Engineer: Which surface of the target, a TraR/DksA family transcriptional regulator, does this minibinder cover?

Analyst: It lies across two helical stretches and the start of a loop. Leucines and alanines make much of that surface nonpolar, with polar and charged residues around the edges. All structures and outcomes here come from modelling, so they are plausible predictions that no measurement has confirmed.

Engineer: The target sequence is MNGLETQQWETLQERLRQDYAGLLAQLADETLHTAALRRPLPHETQASPSDNASQRSFEAQQMEAAAHTLQQLQSVRHALTKFAEASYGLCESCGDHIGYSRLNARPDARLCIDCQTRAELHGRPQPA

The starting binder, our first reference, is SMSPEEKKIERLKKALEYLAGVVRKNMSEDMDEARRILRYYLGDDDYKGAEEMAKNEDKVRALIAALKKLKFKNPILKAKMKGAIERLEDALQ

The predicted pose of the binder on its target:
């Protein structure tokens, strides 16, 4: 279906389900760490400026990690919904087959390589 | 006359408001971590936060997963939290 053999279709779906579960567990851990960091420490009332700056930098890194993990989680769920719609493996831009080689490397890919390349060029006003 | 998606969002909103009520009504220090997690996801306004959160199924699943990692010493509070989490899981169906 959509350029995929039945076994490839089923294997990719199961990998995506496992990826979702793993990312969800990772995000739950990141949430607990981020929520705990907002708790005043018993000795922060004698605050060292260096300790407070280091804590804020660490908190910012944790919030960025959680946002990134959530973005990955949403990308994986989007791919999983395409199995129910029978559209998994189709490029969202041109409708062509994404191809097993690309999906095996990136199961949540939305675009074929040609459309991905064009999107990256137009999304960057200056070449990277 | 509501679409299936709108009905799901309404069920999720009500389940999130129920969870917030369980946590808010229980003044035990045993609920401190749950309160911090809810503040992280819902913000300071439970009703507005629940409305926004209900539109993002992945955030709801993340909230559930985080709450399931918590340990409660009081078995009554543990049972109340389990019930509130089950309401959210049911609403996700």
């Amino acid at each position: 279906m959509n350029g995929l053999e039945t076994q490839q279709w089923e294997t990719l779906q199961e990998r995506l389900r496992q990826d979702y579960a793993g990312l969800l567990a990772q995000l739950a851990d990141e949430t607990l760490h981020t929520a705990a960091l907002r708790r005043p420490l018993p000795h922060e009332t004698q605050a060292s400026p260096s300790d407070n700056a280091s804590q804020r930098s660490f908190e910012a890194q944790q919030m960025e990690a959680a946002a990134h993990t959530l973005q990955q989680l949403q990308s994986v769920r989007h791919a999983l919904t395409k199995f129910a719609e029978a559209s998994y493996g189709l490029c969202e831009s041109c409708g062509d087959h994404i191809g097993y080689s690309r999906l095996n490397a990136r199961p949540d890919a939305r675009l074929c390589i040609d459309c991905q390349t064009r999107a990256e060029l137009h999304g960057r006003p200056q070449p990277a | 006359s509501m679409s299936p998606e709108e009905k799901k969002i309404e069920r999720l909103k009500k389940a999130l408001e129920y969870l917030a009520g369980v946590v808010r009504k229980n003044m035990s220090e045993d609920m401190d971590e749950a309160r911090r997690i809810l503040r992280y996801y819902l913000g300071d306004d439970d009703y507005k936060g629940a409305e926004e959160m209900a539109k993002n199924e992945d955030k709801v699943r993340a909230l559930i997963a985080a709450l399931k990692k918590l340990k409660f010493k009081n078995p009554i509070l543990k049972a109340k939290m389990k019930g509130a989490i089950e309401r959210l899981e049911d609403a996700l169906q």

Each variant is built on the reference, the best design so far, and compared with it. What do Tyr40Asp, Tyr41Arg, Asn56Phe and Asp58Ser do to the binder?

Analyst: They are predicted to impair binding severely, leaving no reliable pose. In the reference, both helix 2 tyrosines rest on target Thr31, while Asp58 in helix 4 hydrogen-bonds to target Tyr20 and forms a salt bridge with target Arg77. Losing two rings and that charge probably costs a lot, though no single substitution can be blamed.

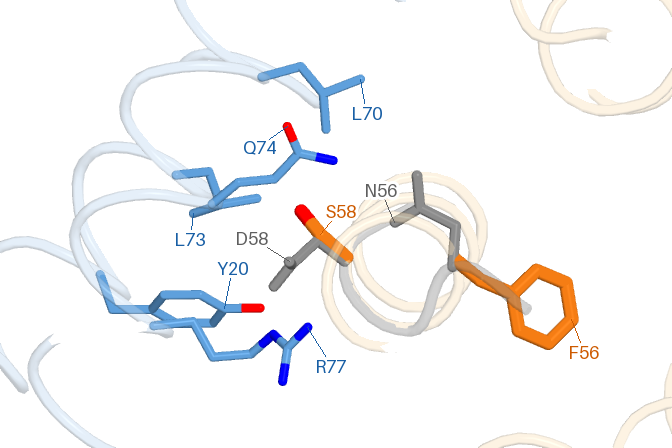
Asp58Ser and Asn56Phe are overlaid on the earlier pose near target Tyr20, Gln74 and Arg77, with old side chains gray, new ones orange and target residues blue. Throughout, dashed lines are the polar contacts of just the one model drawn; the description keeps to bonds found in a majority of the models.

Engineer: What about Met27Gln?

Analyst: Predicted binding is essentially unchanged, so the reference stays. Neither side chain at this loop position keeps contact with the target, although a few contacts shift elsewhere.

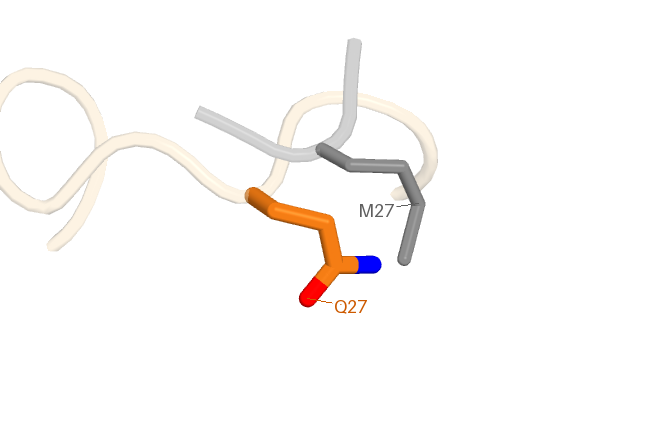
Met27Gln is shown with no target residue near enough to draw.

Engineer: And Asn56Asp?

Analyst: That is predicted to improve binding, and it becomes the reference. The loop asparagine only grazes target Gln74, whereas aspartate hydrogen-bonds to it, plausibly because a carboxylate is a stronger acceptor. Binder Asp58 also gains packing against target Tyr20.

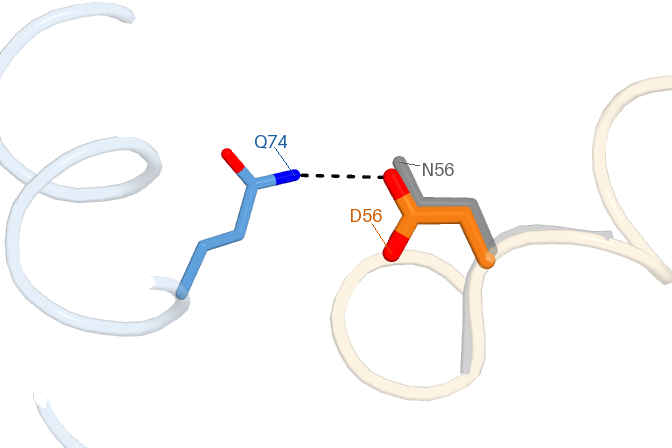
Asn56Asp is shown beside target Gln74.

Engineer: How does Ala66Val fare in helix 4?

Analyst: It makes no appreciable difference to predicted binding and is not kept. Alanine touches target Thr31, and valine also reaches target Ala28 and Leu32. The branched side chain fits, but extra contact alone brings no clear gain.

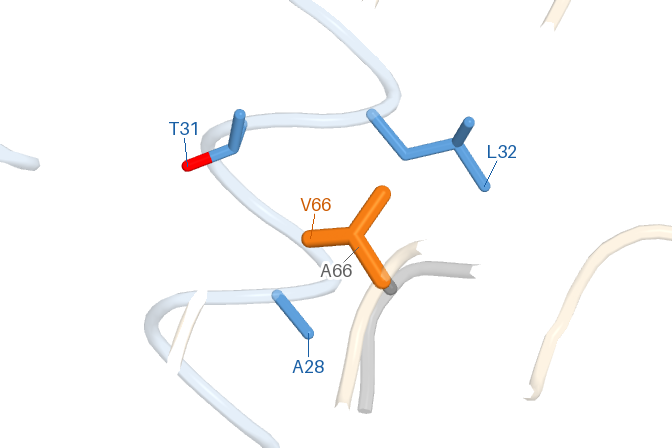
Ala66Val is shown with target Ala28, Thr31 and Leu32.

Engineer: Suppose Ala66Val comes with Tyr41Gln and Ala65Leu?

Analyst: The trio is predicted to improve binding, and all three enter the reference. Leu65 extends its contact from target Leu24 to Ala28, and Val66 again spans target Ala28, Thr31 and Leu32. Gln41 stays against target Thr31 but lacks the tyrosine's hydrogen bond. Fuller coverage of this nonpolar patch may explain the gain. Since valine alone is neutral, the benefit seems to need at least one of the other substitutions.

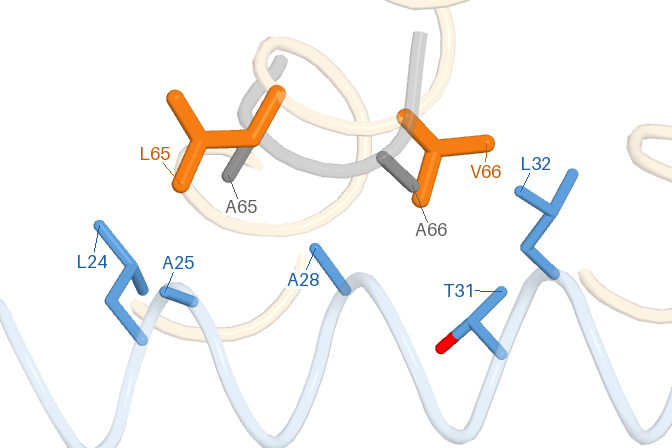
Ala66Val and Ala65Leu are shown with target Leu24, Ala28, Thr31 and Leu32.

Engineer: What does Glu29Asp do?

Analyst: Binding is predicted to stay about level, and the reference stands. This helix 2 position keeps its charge, and neither acid has a lasting target contact.

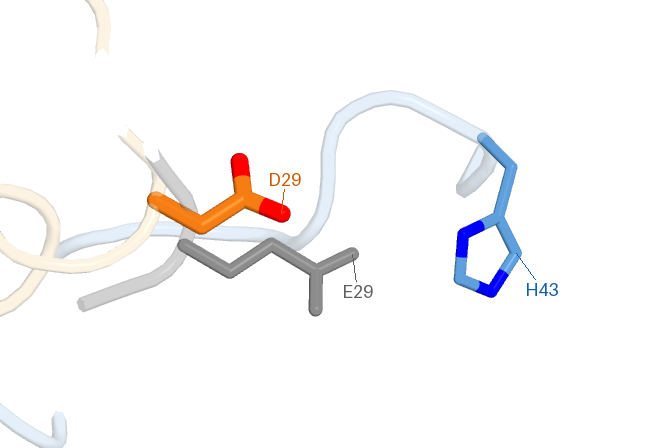
Glu29Asp is shown near target His43.

Engineer: How about Glu29Pro, Ile37Lys, Glu57Asn and Lys59Arg?

Analyst: These are predicted to impair binding heavily, with no dependable pose. Binder Glu57 gives up the charge that pairs with target Arg77, and position 37 puts a charge near nonpolar target Leu32 and Ala35. Proline might also disturb helix 2. Lys59 rests on target Leu70, but its replacement's share in the result is unknown.

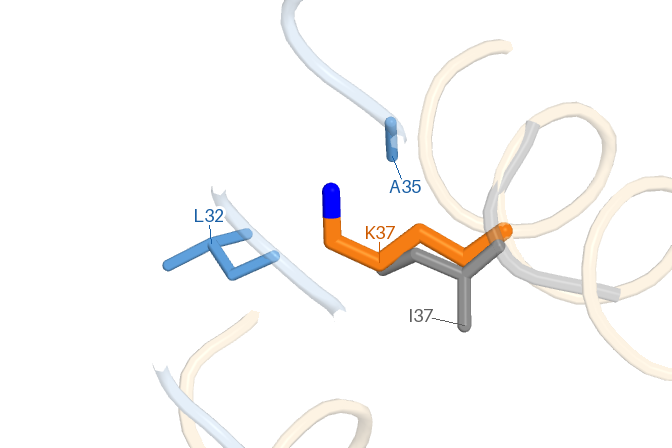
Ile37Lys is shown with target Leu32 and Ala35.

Engineer: What happens with Ala62Ser alone?

Analyst: It is predicted to impair binding sharply, and the model cannot place the binder with confidence. Ala62, in helix 4, sits against target Leu27. Serine adds only a hydroxyl, but burying that group among nonpolar side chains without a hydrogen-bond partner would be costly.

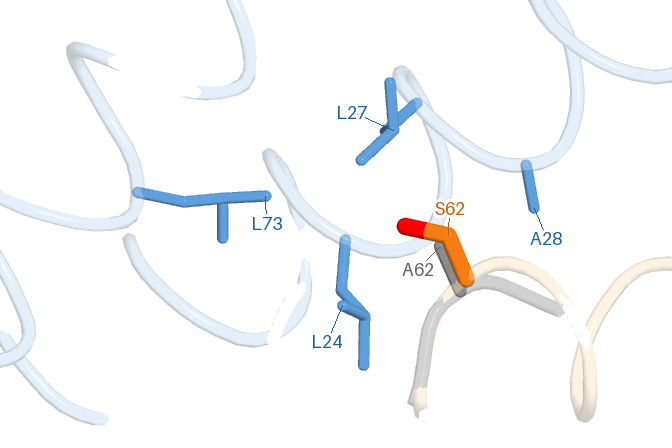
Ala62Ser is overlaid on the earlier pose among target Leu24, Leu27, Ala28 and Leu73.

Engineer: And Tyr40Ile, Glu57Thr, Asp58Arg and Val66Leu?

Analyst: The set is predicted to impair binding greatly, and no trustworthy pose emerges. The reference's Tyr40 spreads over target Thr31, Thr34, Ala35, Arg38 and Met63, a span isoleucine is unlikely to match. Both acids paired with target Arg77 disappear, and Arg58 could repel it. Leu66 may also crowd the space that valine fills.

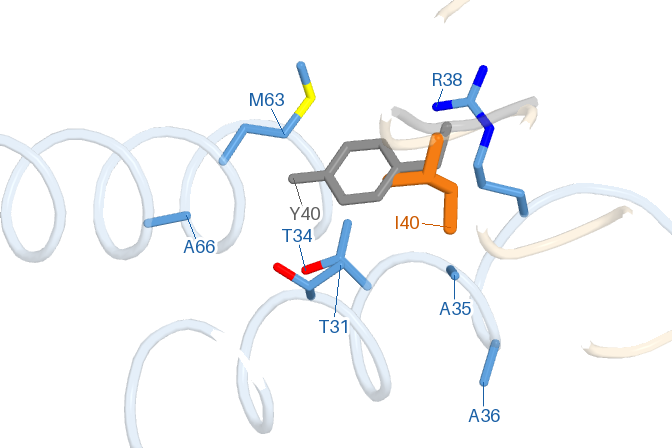
Tyr40Ile is overlaid on the earlier pose near target Thr31, Thr34, Ala35, Arg38 and Met63.

Engineer: What comes of Arg36Met, Lys59Asp and Arg61Glu?

Analyst: Together they are predicted to impair binding badly, leaving the pose uncertain. Binder Arg36 can no longer pair with target Glu44. Lys59 lies on target Leu70, and Arg61 on target Tyr20 and Leu24. Their long hydrocarbon stems may suit those surfaces better than shorter acids do, even though Arg61 sits near the like charge of target Arg77.

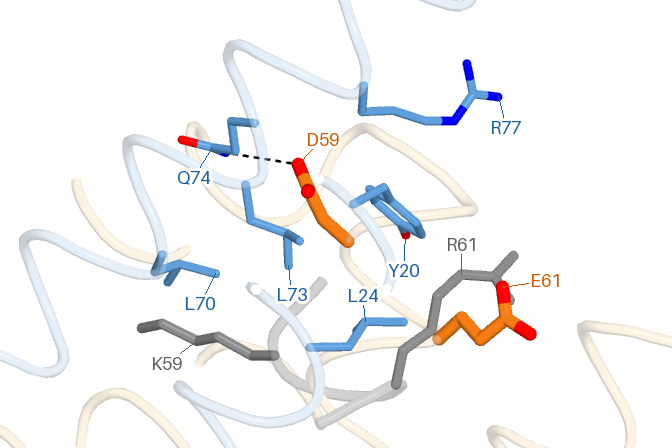
Arg61Glu and Lys59Asp are shown with target Tyr20, Leu24, Leu70 and Arg77.

Engineer: How do Asp32Ser, Glu57Lys and Lys69Arg compare?

Analyst: They are predicted to impair binding, so the reference holds. Arg69 preserves the salt bridge to target Asp29. However, Ser32 loses the contacts with target Leu41 and His43, Lys57 loses the bridge to target Arg77, and binder Asp56 no longer hydrogen-bonds to target Gln74. These losses probably outweigh a new hydrogen bond from binder Arg61 to target Tyr20.

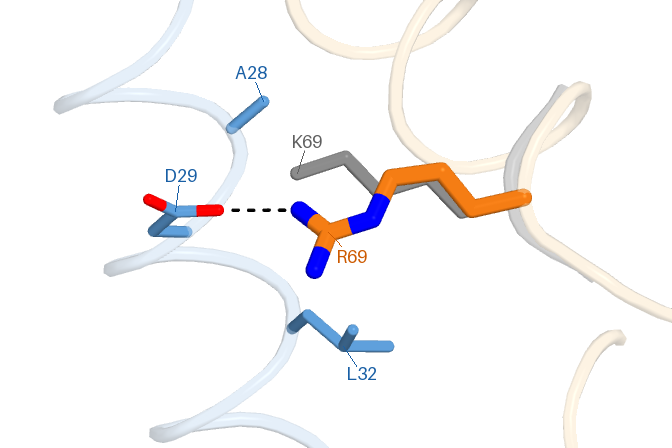
Lys69Arg is shown with target Ala28, Asp29 and Leu32.

Engineer: What about Glu33Arg, Arg39Thr, Asp56Lys and Glu57Tyr?

Analyst: This variant is predicted to impair binding drastically and has no convincing pose. Binder positions 33 and 39 only brush the target in the reference. The likelier cause is removing Asp56 and Glu57, the partners of target Gln74 and Arg77, while adding positive charge nearby.

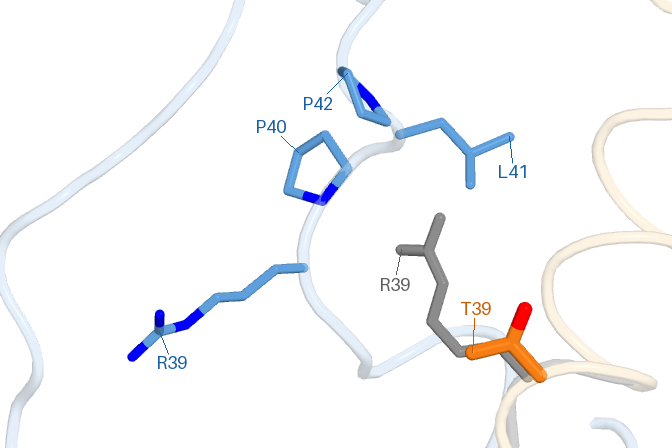
Arg39Thr is overlaid on the earlier pose beside target Arg39, Pro40, Leu41 and Pro42.

Engineer: And Glu33Gln, Arg35Phe, Arg36Lys and Asp58Glu?

Analyst: They are predicted to impair binding steeply, without a reliable pose. Binder Arg35 normally touches target Leu41, and Arg36 pairs with target Glu44. Glu58 keeps its charge, but an extra methylene could misalign it with target Tyr20 and Arg77. That is only one candidate among simultaneous changes.

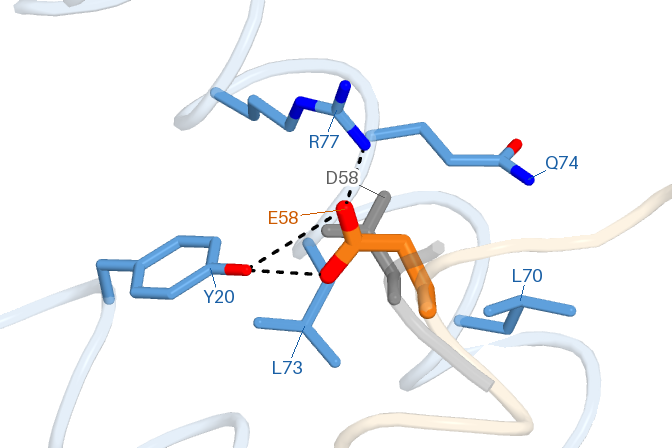
Asp58Glu is shown with target Tyr20, Leu73 and Arg77.

Engineer: What do Glu29Ile, Glu33Ser, Ile37Glu and Ala62Met give?

Analyst: The combination is predicted to impair binding severely, with no settled placement. The first three positions make little or no target contact, although Glu37 would bring a charge near target Leu32. Methionine may be too bulky where binder Ala62 meets target Leu27.

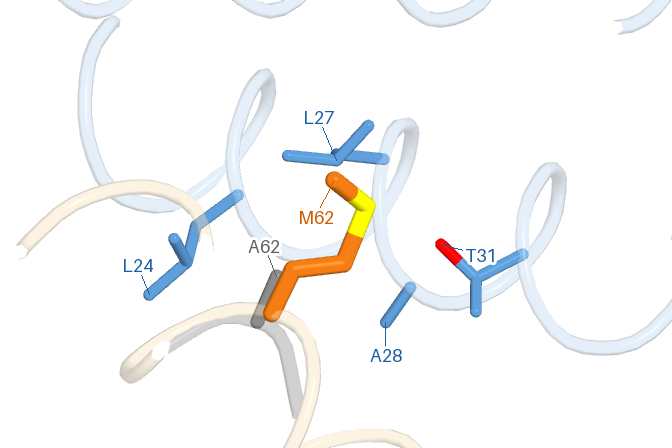
Ala62Met is overlaid on the earlier pose with target Leu24, Leu27, Ala28 and Thr31.

Engineer: How about Arg36Ser, Asp58Asn, Ala62Tyr and Leu65Trp?

Analyst: These are predicted to impair binding, and the binder adopts a different pose. Tyr62 hydrogen-bonds to the backbone of target Leu27, while Trp65 moves from target Leu24 and Ala28 to the region from target Met63 to Leu70. Asn58 leaves target Tyr20 and Arg77 for Arg38, and Ser36 lands on target Leu24. The large rings may not fit the original arrangement.

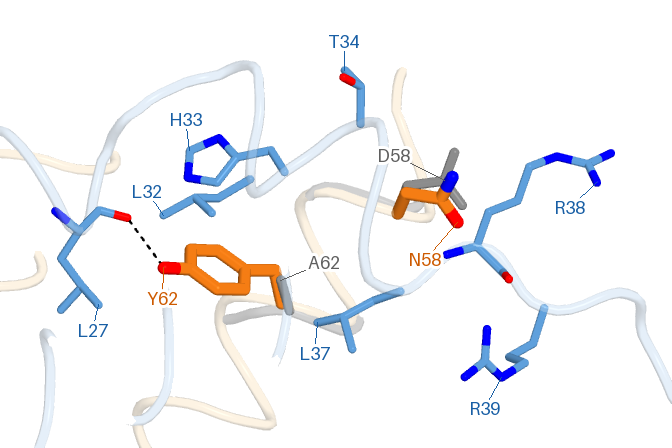
Asp58Asn and Ala62Tyr are shown with the old binder overlaid on the new pose, near target Leu27, His33, Leu37 and Arg38.

Engineer: What follows from Arg36Asp, Ile37Val, Met53Leu and Lys59Arg?

Analyst: They are predicted to improve binding, and all four join the reference. Binder position 36 trades its bridge to target Glu44 for one to target Arg39, and also packs against target Ala35. Val37 still only skims the target, Leu53 makes no lasting contact, and Arg59 stays on target Leu70. The new charge pair is a plausible cause, though it is not isolated. The gain comes despite binder Asp56 losing its hydrogen bond to target Gln74 and Glu57 leaving target Arg77.

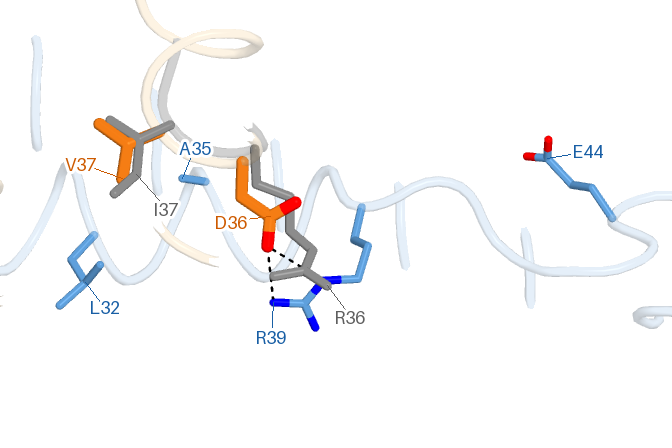
Arg36Asp and Ile37Val are shown with target Leu32, Ala35, Arg39 and Glu44.

Engineer: And Gln41Lys, Asp56Phe and Val66Leu?

Analyst: Those are predicted to impair binding greatly, and confidence in the pose vanishes. Lysine brings a charge to where Gln41 meets target Thr31, and leucine may overfill Val66's spot against target Ala28, Thr31 and Leu32. Asp56 makes only glancing contact in this reference, so its part is unclear.

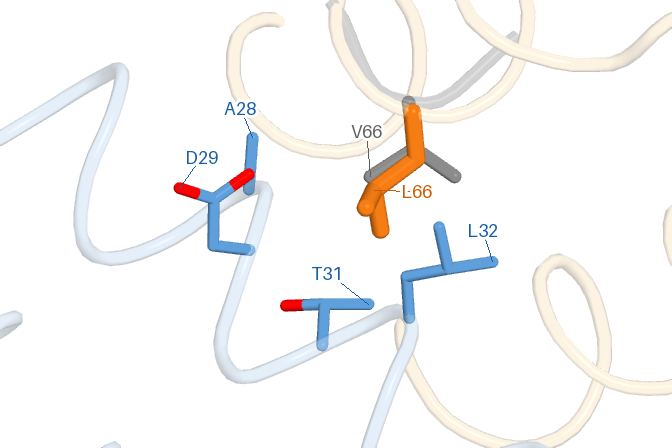
Val66Leu is overlaid on the earlier pose with target Ala28, Thr31 and Leu32.

Engineer: What about Asp36Glu, Asp56Ser and Glu57Leu?

Analyst: They are predicted to impair binding heavily, giving no credible pose. The longer Glu36 might fit less well against target Ala35 and Arg39. Binder Asp56 and Glu57 have little direct contact, yet their charge could matter near target Arg77. The contacts alone do not explain so large a drop.

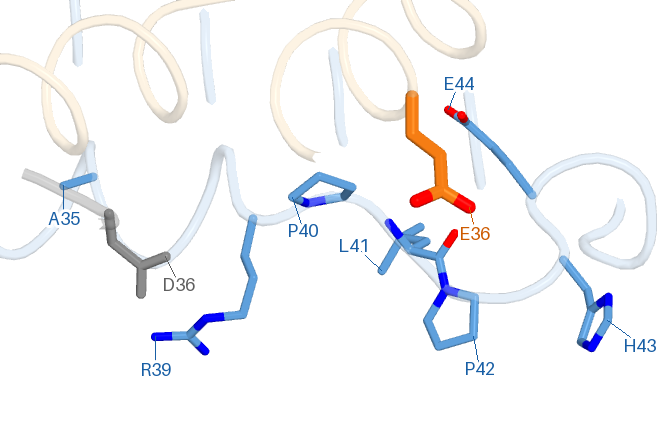
Asp36Glu is overlaid on the earlier pose near target Ala35, Arg39 and Glu44.

Engineer: And Asp36Asn, Arg39Ile and Leu70Val?

Analyst: The three are predicted to impair binding sharply. Neutral Asn36 loses the salt bridge and only grazes target Ala35 and Arg39. Binder positions 39 and 70 lose faint contacts with target Pro40 and Leu32, respectively, while binder Glu33 gains one with target Leu32. The missing charge pair is the clearest suspect.

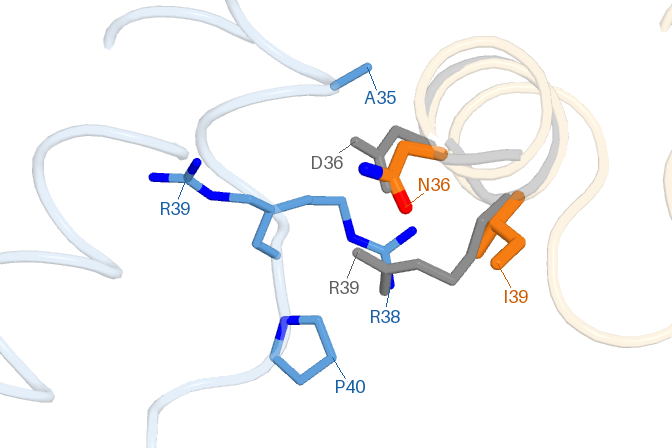
Asp36Asn and Arg39Ile are shown with target Ala35, Arg38, Arg39 and Pro40.

Engineer: Which design is best overall?

Analyst: It carries Arg36Asp, Ile37Val, Tyr41Gln, Met53Leu, Asn56Asp, Lys59Arg, Ala65Leu and Ala66Val. It is predicted to bind far better than the start, with a confidently modelled interface.

Its sequence is SMSPEEKKIERLKKALEYLAGVVRKNMSEDMDEARDVLRYQLGDDDYKGAEELAKDEDRVRALILVLKKLKFKNPILKAKMKGAIERLEDALQ

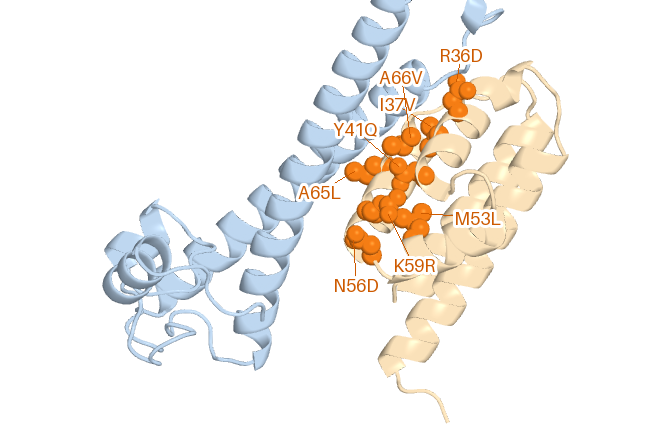
The whole final complex shows the target in pale blue, the binder in pale orange and the side chains that differ from the start as orange spheres.

Engineer: So what does this target want from a binder?

Analyst: The predictions favor a closely fitted nonpolar center flanked by charge pairs. In the center, binder Ala62 meets target Leu27, while Leu65 and Val66 cover target Leu24, Ala28, Thr31 and Leu32. Binder Tyr40 lays its ring across target Thr31 to Arg38, with neutral Gln41 alongside. The long side chains of binder Arg59 and Arg61 cover target Leu70, Tyr20 and Leu24.

Around that center, the predictions favor aspartate at binder 58 for target Tyr20 and Arg77, aspartate at 36 for target Arg39, and a positive side chain at 69 for target Asp29. Aspartate at 56 also helps when introduced, although its hydrogen bond does not persist.

The clearest thing to avoid is a hydroxyl in place of the plain methyl at binder 62. Evidence from combined substitutions also argues, less firmly, against bulk at 62, leucine at 66, losing the ring at 40, removing the acids from 56 to 58, and lengthening or neutralizing the aspartates at 36 and 58.